Target: ketosteroid isomerase from Pseudomonadota, possibly one domain of it.

Target sequence: MLSRKYVHSQNKEGWLGLFAENGIIEDPIGKSPLDPAGNGHRTPAEREAFWDNNIAKSATVINIHQSYAAGSECANHVTLTIEMDLDGKRFKQEVNGIFTYHVDDAGKLLSLRGYWELEAAAKTLQSCE

Starting nanobody, numbered sequentially along the chain: QVQLVESGGGSVQPGESLRLSCQASGRLSSINSMAWYRQAPGKQRELVARITRGGSTDYGDSAWGRFTISRDNTRNTVYLQMTSLNVEDTAVYYCNGFKLLRPGGPIFPLYWGRGTQVTVSS

Predicted complex (target, then binder):
């Protein structure tokens, strides 16, 4: 999966290039503390900010447990392991859920959607020296 | 480490009002959003109201039109003003804090208070 390759290699331009001009990121889907309006990330600038805030300068590992494809859509059961250094401390947090991908006829992402619960992810938070 | 302490719960009659308070041990302005949840016996915990650091609010279906969440950064306190209470509002009410360790994500602790009981009965 090209999205995983670009995240693992920290390839910002490659990852952003996967999206159609009107591609949406919803991660997690719906209203939440991470997206209070529930509107997702809909513009190129908003998708760039999503990368810079959530993926950049992290050791993010995407483990795909199962993958199901149907037509132009794919649903993956995924564990994301996110490690990063913040303010002199190392943090680790996991997101476990379903991530869906929908592509247009040119193979560009119309949507990337994460189905996961904030409380479950928060319970995995660890800090290390 | 953020500690959250609820107060203001108690017993009231239908139609009456209560104001719940949640005091944070740190600066409230450093917490990205605060929320009230409730859990009635035998039911799942549900969102009552949420308020962001910027003041935007969101309400659960059961609270819409009757409850108001607000914040006072000077007192490090978040309030839930509850009006027109009915027996279905009987529950333990929990304060919740959501904090991003860097702007936008992806690392976020959640903080919970111990809860305060609200009982509405004739």

Both the structures and the binding outcomes on this page are computed: the outcomes derive from how predicted interfaces score, and nothing here is a laboratory measurement.

## Mutant 1: Pro106Arg

Pro106 sits in CDR3 of the binder, where it packs against target Asn54, Ile82 and Met84. The substitution trades a compact, apolar ring for a long, positively charged side chain. The reference here is the starting design.

The mutant is predicted to bind more weakly, so the reference stays as it is. Arg106 forms a salt bridge with target Asp27, packs on Leu34, and makes a hydrogen bond to Asn54 through its own backbone. The likely cost is the lost apolar packing on Ile82 and Met84, which the new charge pair does not seem to repay in this context.

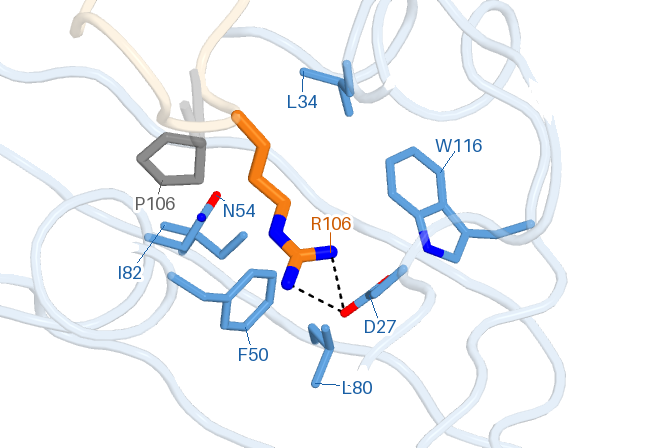
Close-up of Pro106Arg, with the old side chain in gray, the new one in orange and target residues including Asp27, Leu34 and Asn54 in blue. These views use one predicted model apiece and draw its polar contacts as dashes; the description keeps to bonds found in a majority of the models.

## Mutant 2: Arg50Val, Thr52Val, Arg102Trp

Two substitutions fall in CDR2, where Arg50 packs on target Pro33 and Thr52 on Pro36. The third is in CDR3: the Arg102 side chain hydrogen-bonds to the backbone of target Asp52, Asn53 and Ala56, and packs on Asn53, Met84 and Leu86.

In silico, this mutant underperforms the reference by a wide margin, and the reference is kept. The model gives no reliable placement for the new side chains. One plausible factor is that tryptophan cannot replace the several hydrogen bonds of Arg102, but the three changes are not separated.

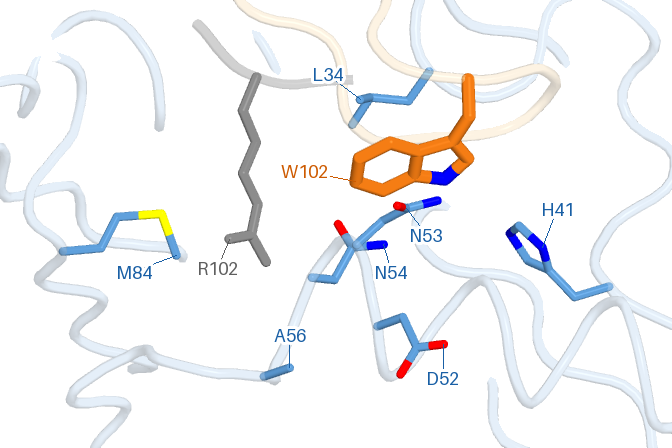
Arg102Trp laid onto the reference's pose, near target Asp52, Asn53, Ala56 and Met84.

## Mutant 3: Leu100Arg

Leu100, in CDR3, makes only slight contact with target Leu34. The substitution puts a positive charge at this position and changes nothing else.

It is predicted to diminish binding strongly, and the reference does not change. No trustworthy pose emerges, so there are no new contacts to read. A charged side chain may be costly here if it finds no polar partner.

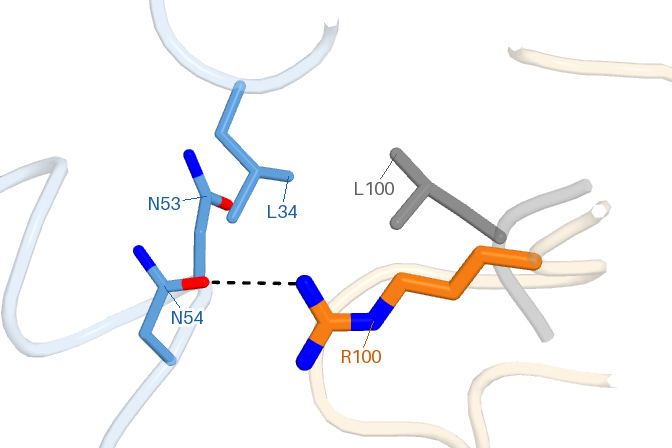
Close-up of Leu100Arg with target Leu34, Asn53 and Asn54.

## Mutant 4: Leu100Ile, Leu101Phe, Pro109Gly

All three substitutions are in CDR3. Leu100 lightly touches target Leu34, Leu101 packs on Leu86 and Phe91, and Pro109 packs on Leu125.

The mutant comes out behind in the prediction, leaving the reference in place. Ile100 keeps the light touch on Leu34, Phe101 packs on Phe91 and Leu125, and Gly109 only grazes Leu125. Binder Trp112 gains a hydrogen bond to Glu119. Meanwhile Arg50, Thr52 and Asp58 lose their contacts with Pro33, Pro36 and Lys31, and this loosening of CDR2 probably contributes. Which substitution causes it is unclear.

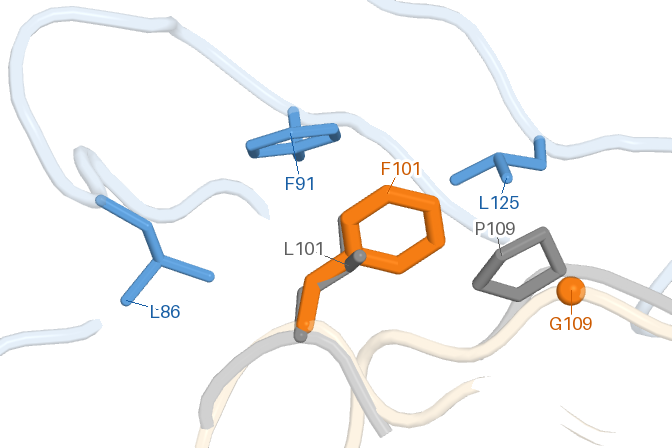
Close-up of Leu101Phe and Pro109Gly beside target Leu86, Phe91 and Leu125.

## Mutant 5: Thr52Lys, Asp58Glu, Pro106Ala

In CDR2, Thr52 packs on target Pro36 and Asp58 forms a salt bridge with Lys31. In CDR3, Pro106 packs on Asn54, Ile82 and Met84. Asp58Glu keeps the negative charge on a longer side chain.

Predicted binding drops sharply, and the reference carries on unchanged. With no dependable pose, the fate of the Lys31 salt bridge is unknown. Alanine offers less surface than proline for packing, which may be part of the problem, though the trio cannot be untangled.

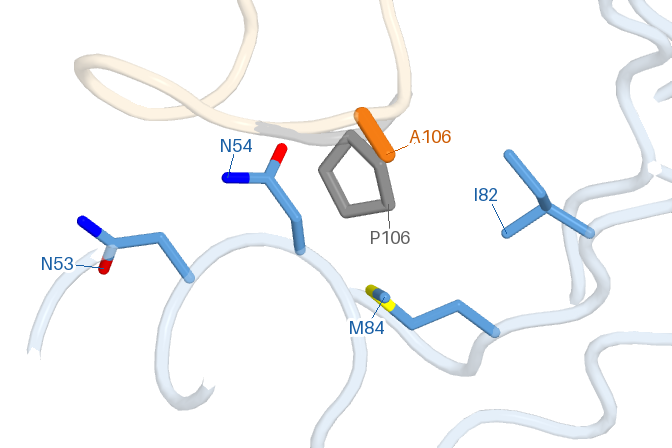
Close-up of Pro106Ala with target Asn53, Asn54, Ile82 and Met84.

## Mutant 6: Pro103Leu, Pro106Met, Phe108Leu

These CDR3 substitutions exchange two prolines and a phenylalanine for flexible apolar side chains. Pro103 barely reaches target Asn53, and Pro106 packs on Asn54, Ile82 and Met84. Phe108 packs on Leu34, Gln93, Trp116, Leu118, Ala121 and Ala122, and its backbone hydrogen-bonds to Gln93.

The mutant is predicted to bind far more weakly; the reference remains. The interface is not placed with confidence. Leucine lacks the aromatic ring that Phe108 spreads over so many target residues, a likely but unisolated contributor.

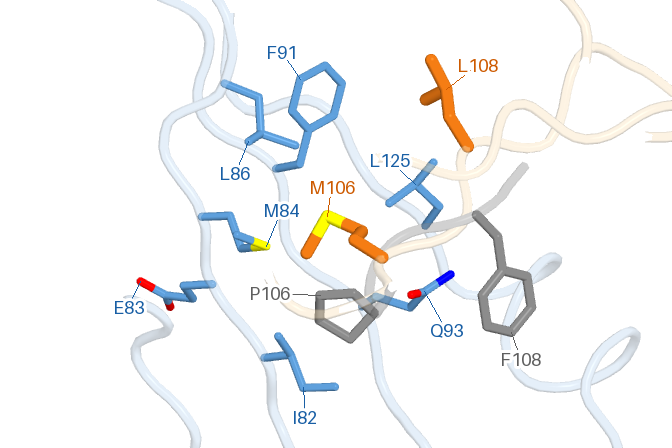
Close-up of Pro106Met and Phe108Leu among target residues including Ile82, Met84, Phe91 and Gln93.

## Mutant 7: Asp58Tyr, Leu100Arg, Pro106Arg

Asp58 holds its salt bridge with target Lys31, Leu100 grazes Leu34, and Pro106 packs on Asn54, Ile82 and Met84. The two arginines of mutants 1 and 3 now appear together, alongside a tyrosine in CDR2.

This combination outperforms the reference in silico and becomes the new reference. Tyr58 packs on Pro36 and Ala37. The Arg100 side chain hydrogen-bonds to Asn54 and to the backbone of Asn53, while Arg106 pairs with Asp27, packs on Asn54 and makes a backbone hydrogen bond to Gln93. The arginines now have polar or acidic partners, which plausibly helps. Since each arginine alone falls behind, the gain belongs to the combination.

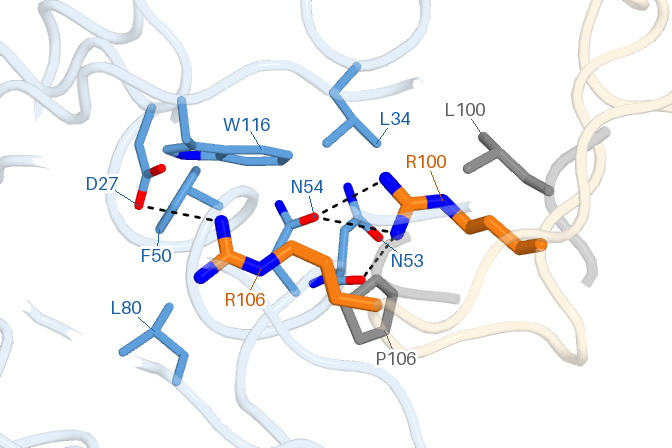
Close-up of Leu100Arg and Pro106Arg with target Asp27, Asn53 and Asn54.

## Mutant 8: Pro109Ala

Pro109 packs on target Leu125 near the end of CDR3. The single substitution leaves a smaller, less rigid residue.

The mutant is predicted to boost binding, so Ala109 is carried forward in the reference. Yet Ala109 barely meets Leu125, and contacts from Leu101 to Leu86, Gly105 to Asn53 and Phe108 to Ala121 are lost. The contacts do not explain the improvement.

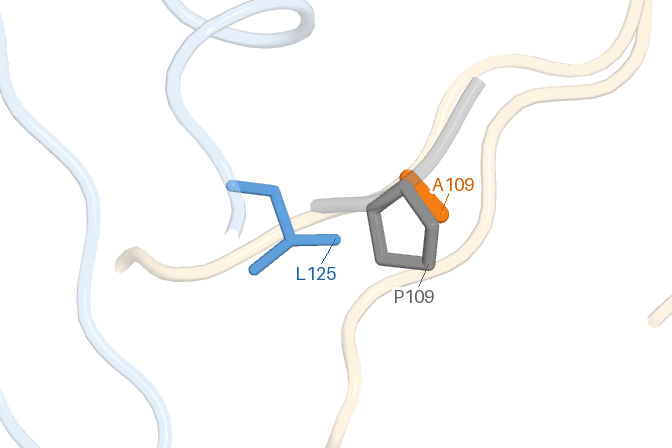
Close-up of Pro109Ala beside target Leu125.

## Mutant 9: Phe98Gly, Gly104Ser, Gly105Asp

Phe98 packs on target Pro33, Leu34 and Leu118. Gly104 lies close to Asp52, Asn53 and Ala56, and Gly105 shares a backbone hydrogen bond with Ala56.

The prediction puts this mutant far behind, and the reference stands. Its pose is too uncertain to interpret. Glycine has no side chain with which to replace the packing of Phe98, a probable loss, but the other two substitutions may matter as well.

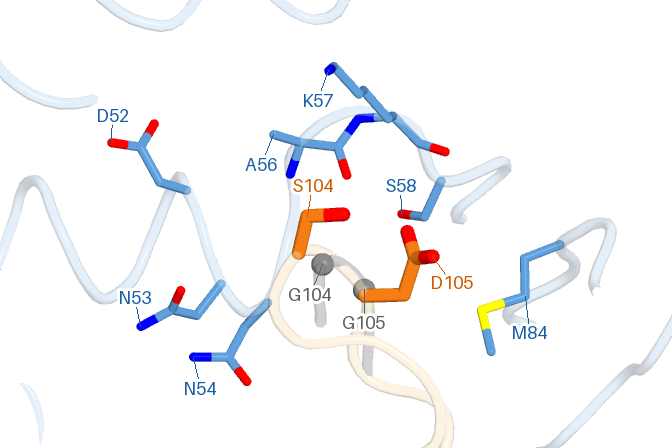
Close-up of Gly104Ser and Gly105Asp near target Asp52, Asn53 and Ala56.

## Mutant 10: Tyr58Arg, Ile107Leu

Tyr58 packs on target Pro36 and Ala37. Ile107 packs on a strand surface made by Ile82, Glu83, Met84, Phe91, Lys92 and Gln93.

Binding is predicted to be weaker, and the reference keeps both original residues. Arg58 now packs on Lys31, while Leu107 retains only Ile82 and Met84. Bringing two positive charges together at Lys31 is probably unfavorable, although the reduced packing of Leu107 could also contribute.

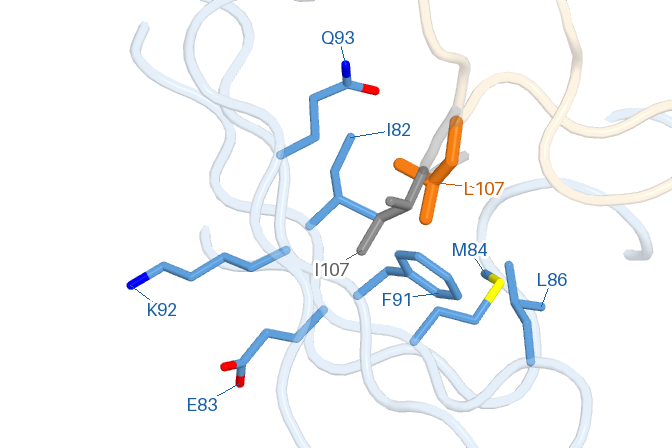
Close-up of Ile107Leu with target Ile82, Met84, Phe91 and Gln93.

## Mutant 11: Phe108Pro

In the reference, Phe108 packs on target Gln93, Trp116, Leu118 and Ala122, and its backbone hydrogen-bonds to Gln93. This substitution tests the position alone.

The mutant underperforms greatly in silico, so Phe108 stays. Pro108 packs only on Leu118 and Ala122, and the backbone hydrogen bond is gone. Losing both that bond and the aromatic ring is the likely reason.

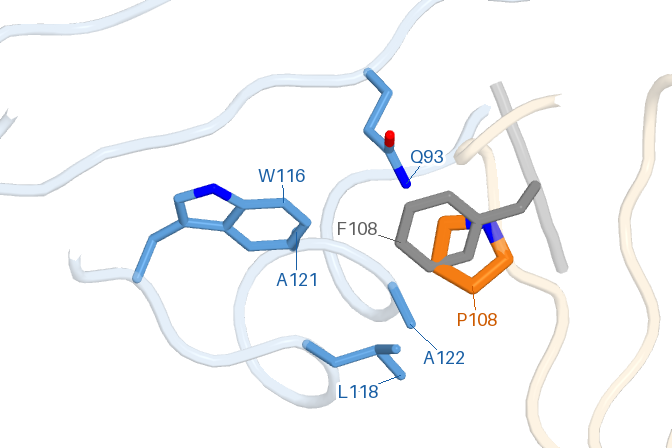
Close-up of Phe108Pro with target Gln93, Trp116, Leu118 and Ala122.

## Mutant 12: Tyr59Leu, Gly105Val, Arg106His

Tyr59 makes a backbone hydrogen bond to target Lys31, and Gly105 shares one with Ala56. Arg106 forms a salt bridge with Asp27 and packs on Asn54, Ile82 and Trp116.

Predicted binding is essentially unchanged, and the reference is retained. Leu59 keeps its backbone bond, Val105 packs on Lys57 and Met84, and His106 packs on Leu34, Asn54 and Trp116 without the salt bridge. New packing may offset the lost polar contacts, but opposing effects within the trio cannot be ruled out.

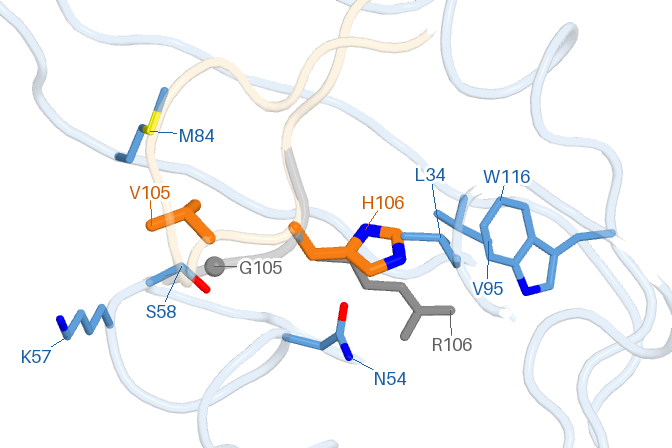
Close-up of Gly105Val and Arg106His with target Leu34, Asn54, Met84 and Trp116.

## Mutant 13: Gly104Leu, Phe108Leu

Gly104 makes slight contact with target Asp52, Asn53 and Ala56. Phe108 packs on Gln93, Trp116, Leu118 and Ala122 and holds its backbone hydrogen bond to Gln93.

The mutant falls behind in the prediction, so neither leucine is kept. Leu104 packs on Asn53. Leu108 preserves the backbone bond but packs only on Leu34 and Leu118. The missing aromatic surface is a likely factor, with the share due to Leu104 unknown.

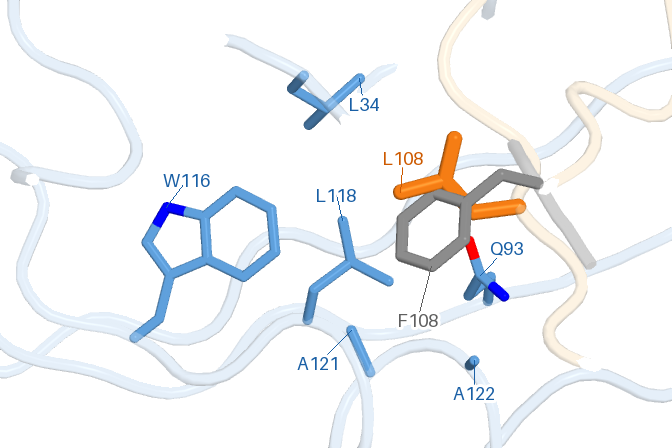
Close-up of Phe108Leu with target Leu34, Gln93, Trp116 and Leu118.

## Mutant 14: Tyr58Arg, Leu110Tyr

Tyr58 packs on target Pro36 and Ala37, while Leu110, late in CDR3, packs on Leu118, Glu119 and Ala122.

Together, the substitutions are predicted to diminish binding, and the reference is unchanged. Tyr110 packs on the same three target residues as Leu110. Arg58 moves to Lys31, again placing like charges close together, a plausible cause that this pair does not isolate.

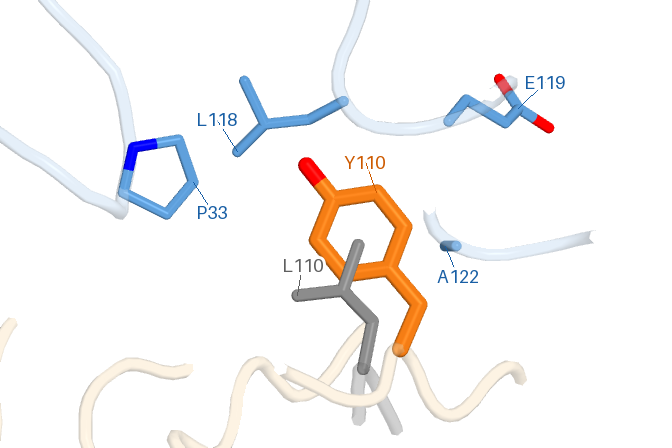
Close-up of Leu110Tyr with target Leu118, Glu119 and Ala122.

## Mutant 15: Arg100Phe

The Arg100 side chain hydrogen-bonds to target Asn54 and to the backbone of Asn53. Phenylalanine replaces that charged group with an aromatic ring.

The mutant is predicted to bind much more weakly, and Arg100 remains in the reference. Phe100 packs on Leu34 instead. Arg102 picks up contacts with Asp52 and Asn53, but Ile107 loses packing on Glu83 and Lys92. An apolar ring cannot stand in for the hydrogen bonds of Arg100, which probably accounts for much of the drop.

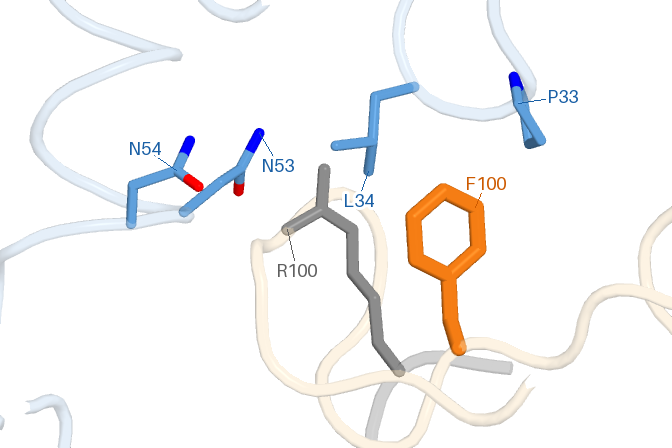
Close-up of Arg100Phe with target Leu34, Asn53 and Asn54.

## Mutant 16: Tyr58Gln, Phe108Tyr, Ala109Ser

Tyr58 packs on target Pro36 and Ala37, Phe108 covers Gln93, Trp116, Leu118 and Ala122, and Ala109 barely touches Leu125.

This mutant comes out behind, so the reference holds. Gln58 only brushes Lys31 and Pro36. Tyr108 keeps the backbone bond to Gln93 and its side chain adds one to the backbone of Leu118, but its packing on Gln93 and Trp116 disappears. Ser109 still only grazes Leu125. Weaker packing at position 58 may contribute; the individual effects remain unresolved.

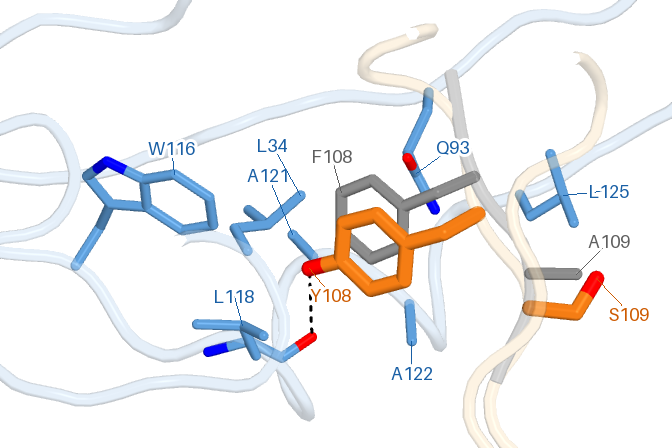
Close-up of Phe108Tyr and Ala109Ser with target Gln93, Trp116, Leu118 and Leu125.

## Mutant 17: Leu101Pro, Arg102Gly

Leu101 packs on target Met84, Phe91 and Leu125. The Arg102 side chain hydrogen-bonds to the backbone of Lys57 and Asp85 and packs on Lys57 and Met84. Both substitutions shorten side chains at neighboring CDR3 positions.

The pair is predicted to bind more tightly, and both changes enter the reference. Pro101 packs on Leu86 and Phe91, Gly102 barely touches Leu86, and Arg106 gains packing on Leu34. Since several contacts vanish, the contact pattern does not explain the gain, nor does it show which substitution matters more.

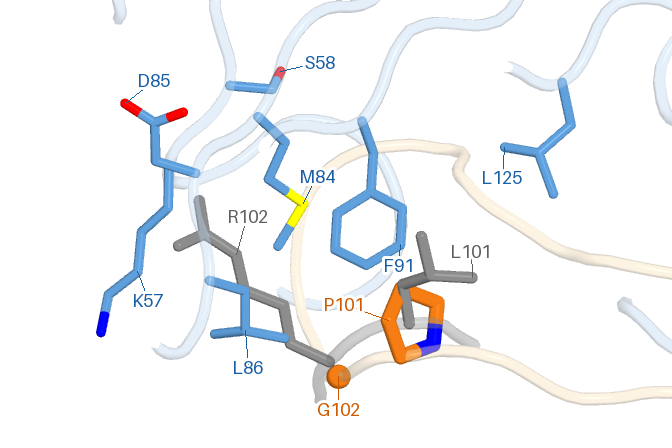
Close-up of Leu101Pro and Arg102Gly with target Lys57, Met84, Leu86 and Phe91.

## Mutant 18: Tyr58Phe, Phe98Trp, Gly102Ser

Tyr58 packs on target Pro36 and Ala37, Phe98 on Pro33 and Leu34, and Gly102 lightly meets Leu86.

The mutant is predicted to bind more weakly than the reference, which is left unaltered. Phe58 and Trp98 pack on the same target residues as their predecessors, and Ser102 grazes Met84 and Leu86. Arg100 regains its hydrogen bond to Asn54, but Pro101 loses Phe91. These mixed changes give no clear reason for the decline.

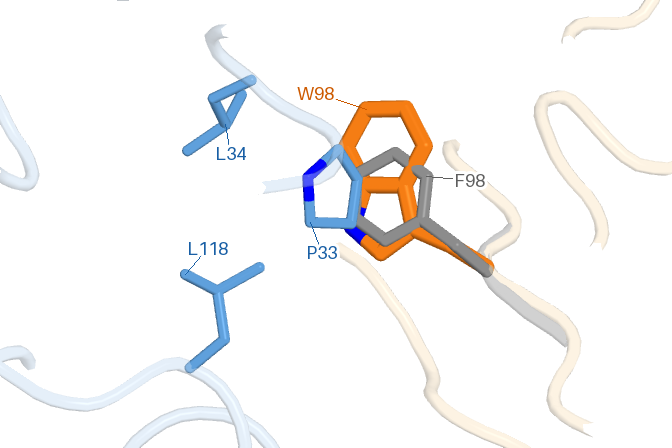
Close-up of Phe98Trp with target Pro33, Leu34 and Leu118.

## The best design

Mutant 17 is the best design overall, and its predicted binding is far stronger than that of the start. It carries Asp58Tyr, Leu100Arg, Leu101Pro, Arg102Gly, Pro106Arg and Pro109Ala.

Best sequence: QVQLVESGGGSVQPGESLRLSCQASGRLSSINSMAWYRQAPGKQRELVARITRGGSTYYGDSAWGRFTISRDNTRNTVYLQMTSLNVEDTAVYYCNGFKRPGPGGRIFALYWGRGTQVTVSS

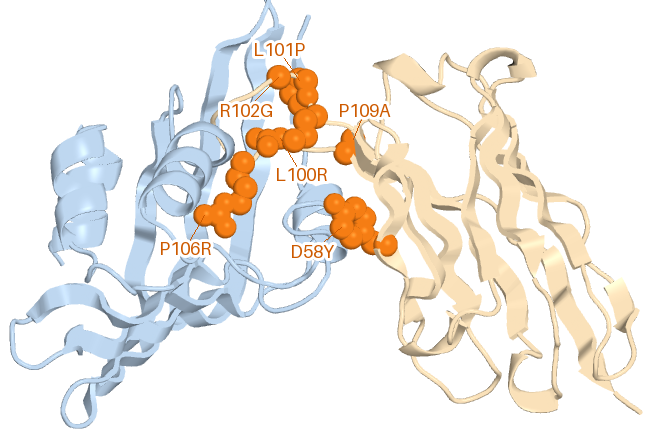
The whole complex, with the target in pale blue, the binder in pale orange and the side chains that differ from the start as orange spheres.

## What this target wants from a binder

The predictions favor an aromatic anchor at binder position 108, over target Gln93, Trp116, Leu118 and the nearby alanines. Proline alone is strongly unfavorable there, and the mutants carrying leucine or tyrosine also fall behind. Phe98 suits the apolar patch of Pro33 and Leu34; glycine and tryptophan appear only in weaker combinations. Ile107 covers the strand surface around Ile82, Met84 and Phe91, and Leu110 packs beside Leu118 and Ala122, though neither position is tested alone.

Arginine at 100 and 106 can address Asn53 and Asp27, but its value depends on context: each fails to help alone in the starting design, yet both belong to the improved combination with Tyr58. Once that set is in place, replacing Arg100 with phenylalanine is strongly unfavorable, whereas histidine at 106 is tolerated in a mixed mutant.

At 58, tyrosine packing on Pro36 and Ala37 is the favored choice so far. Arginine there meets Lys31 and is best avoided, with the caution that it is always tested alongside another change. Small residues suit the rest of the loop: alanine at 109 helps by itself, and proline at 101 with glycine at 102 helps as a pair. More contacts do not always mean stronger predicted binding here.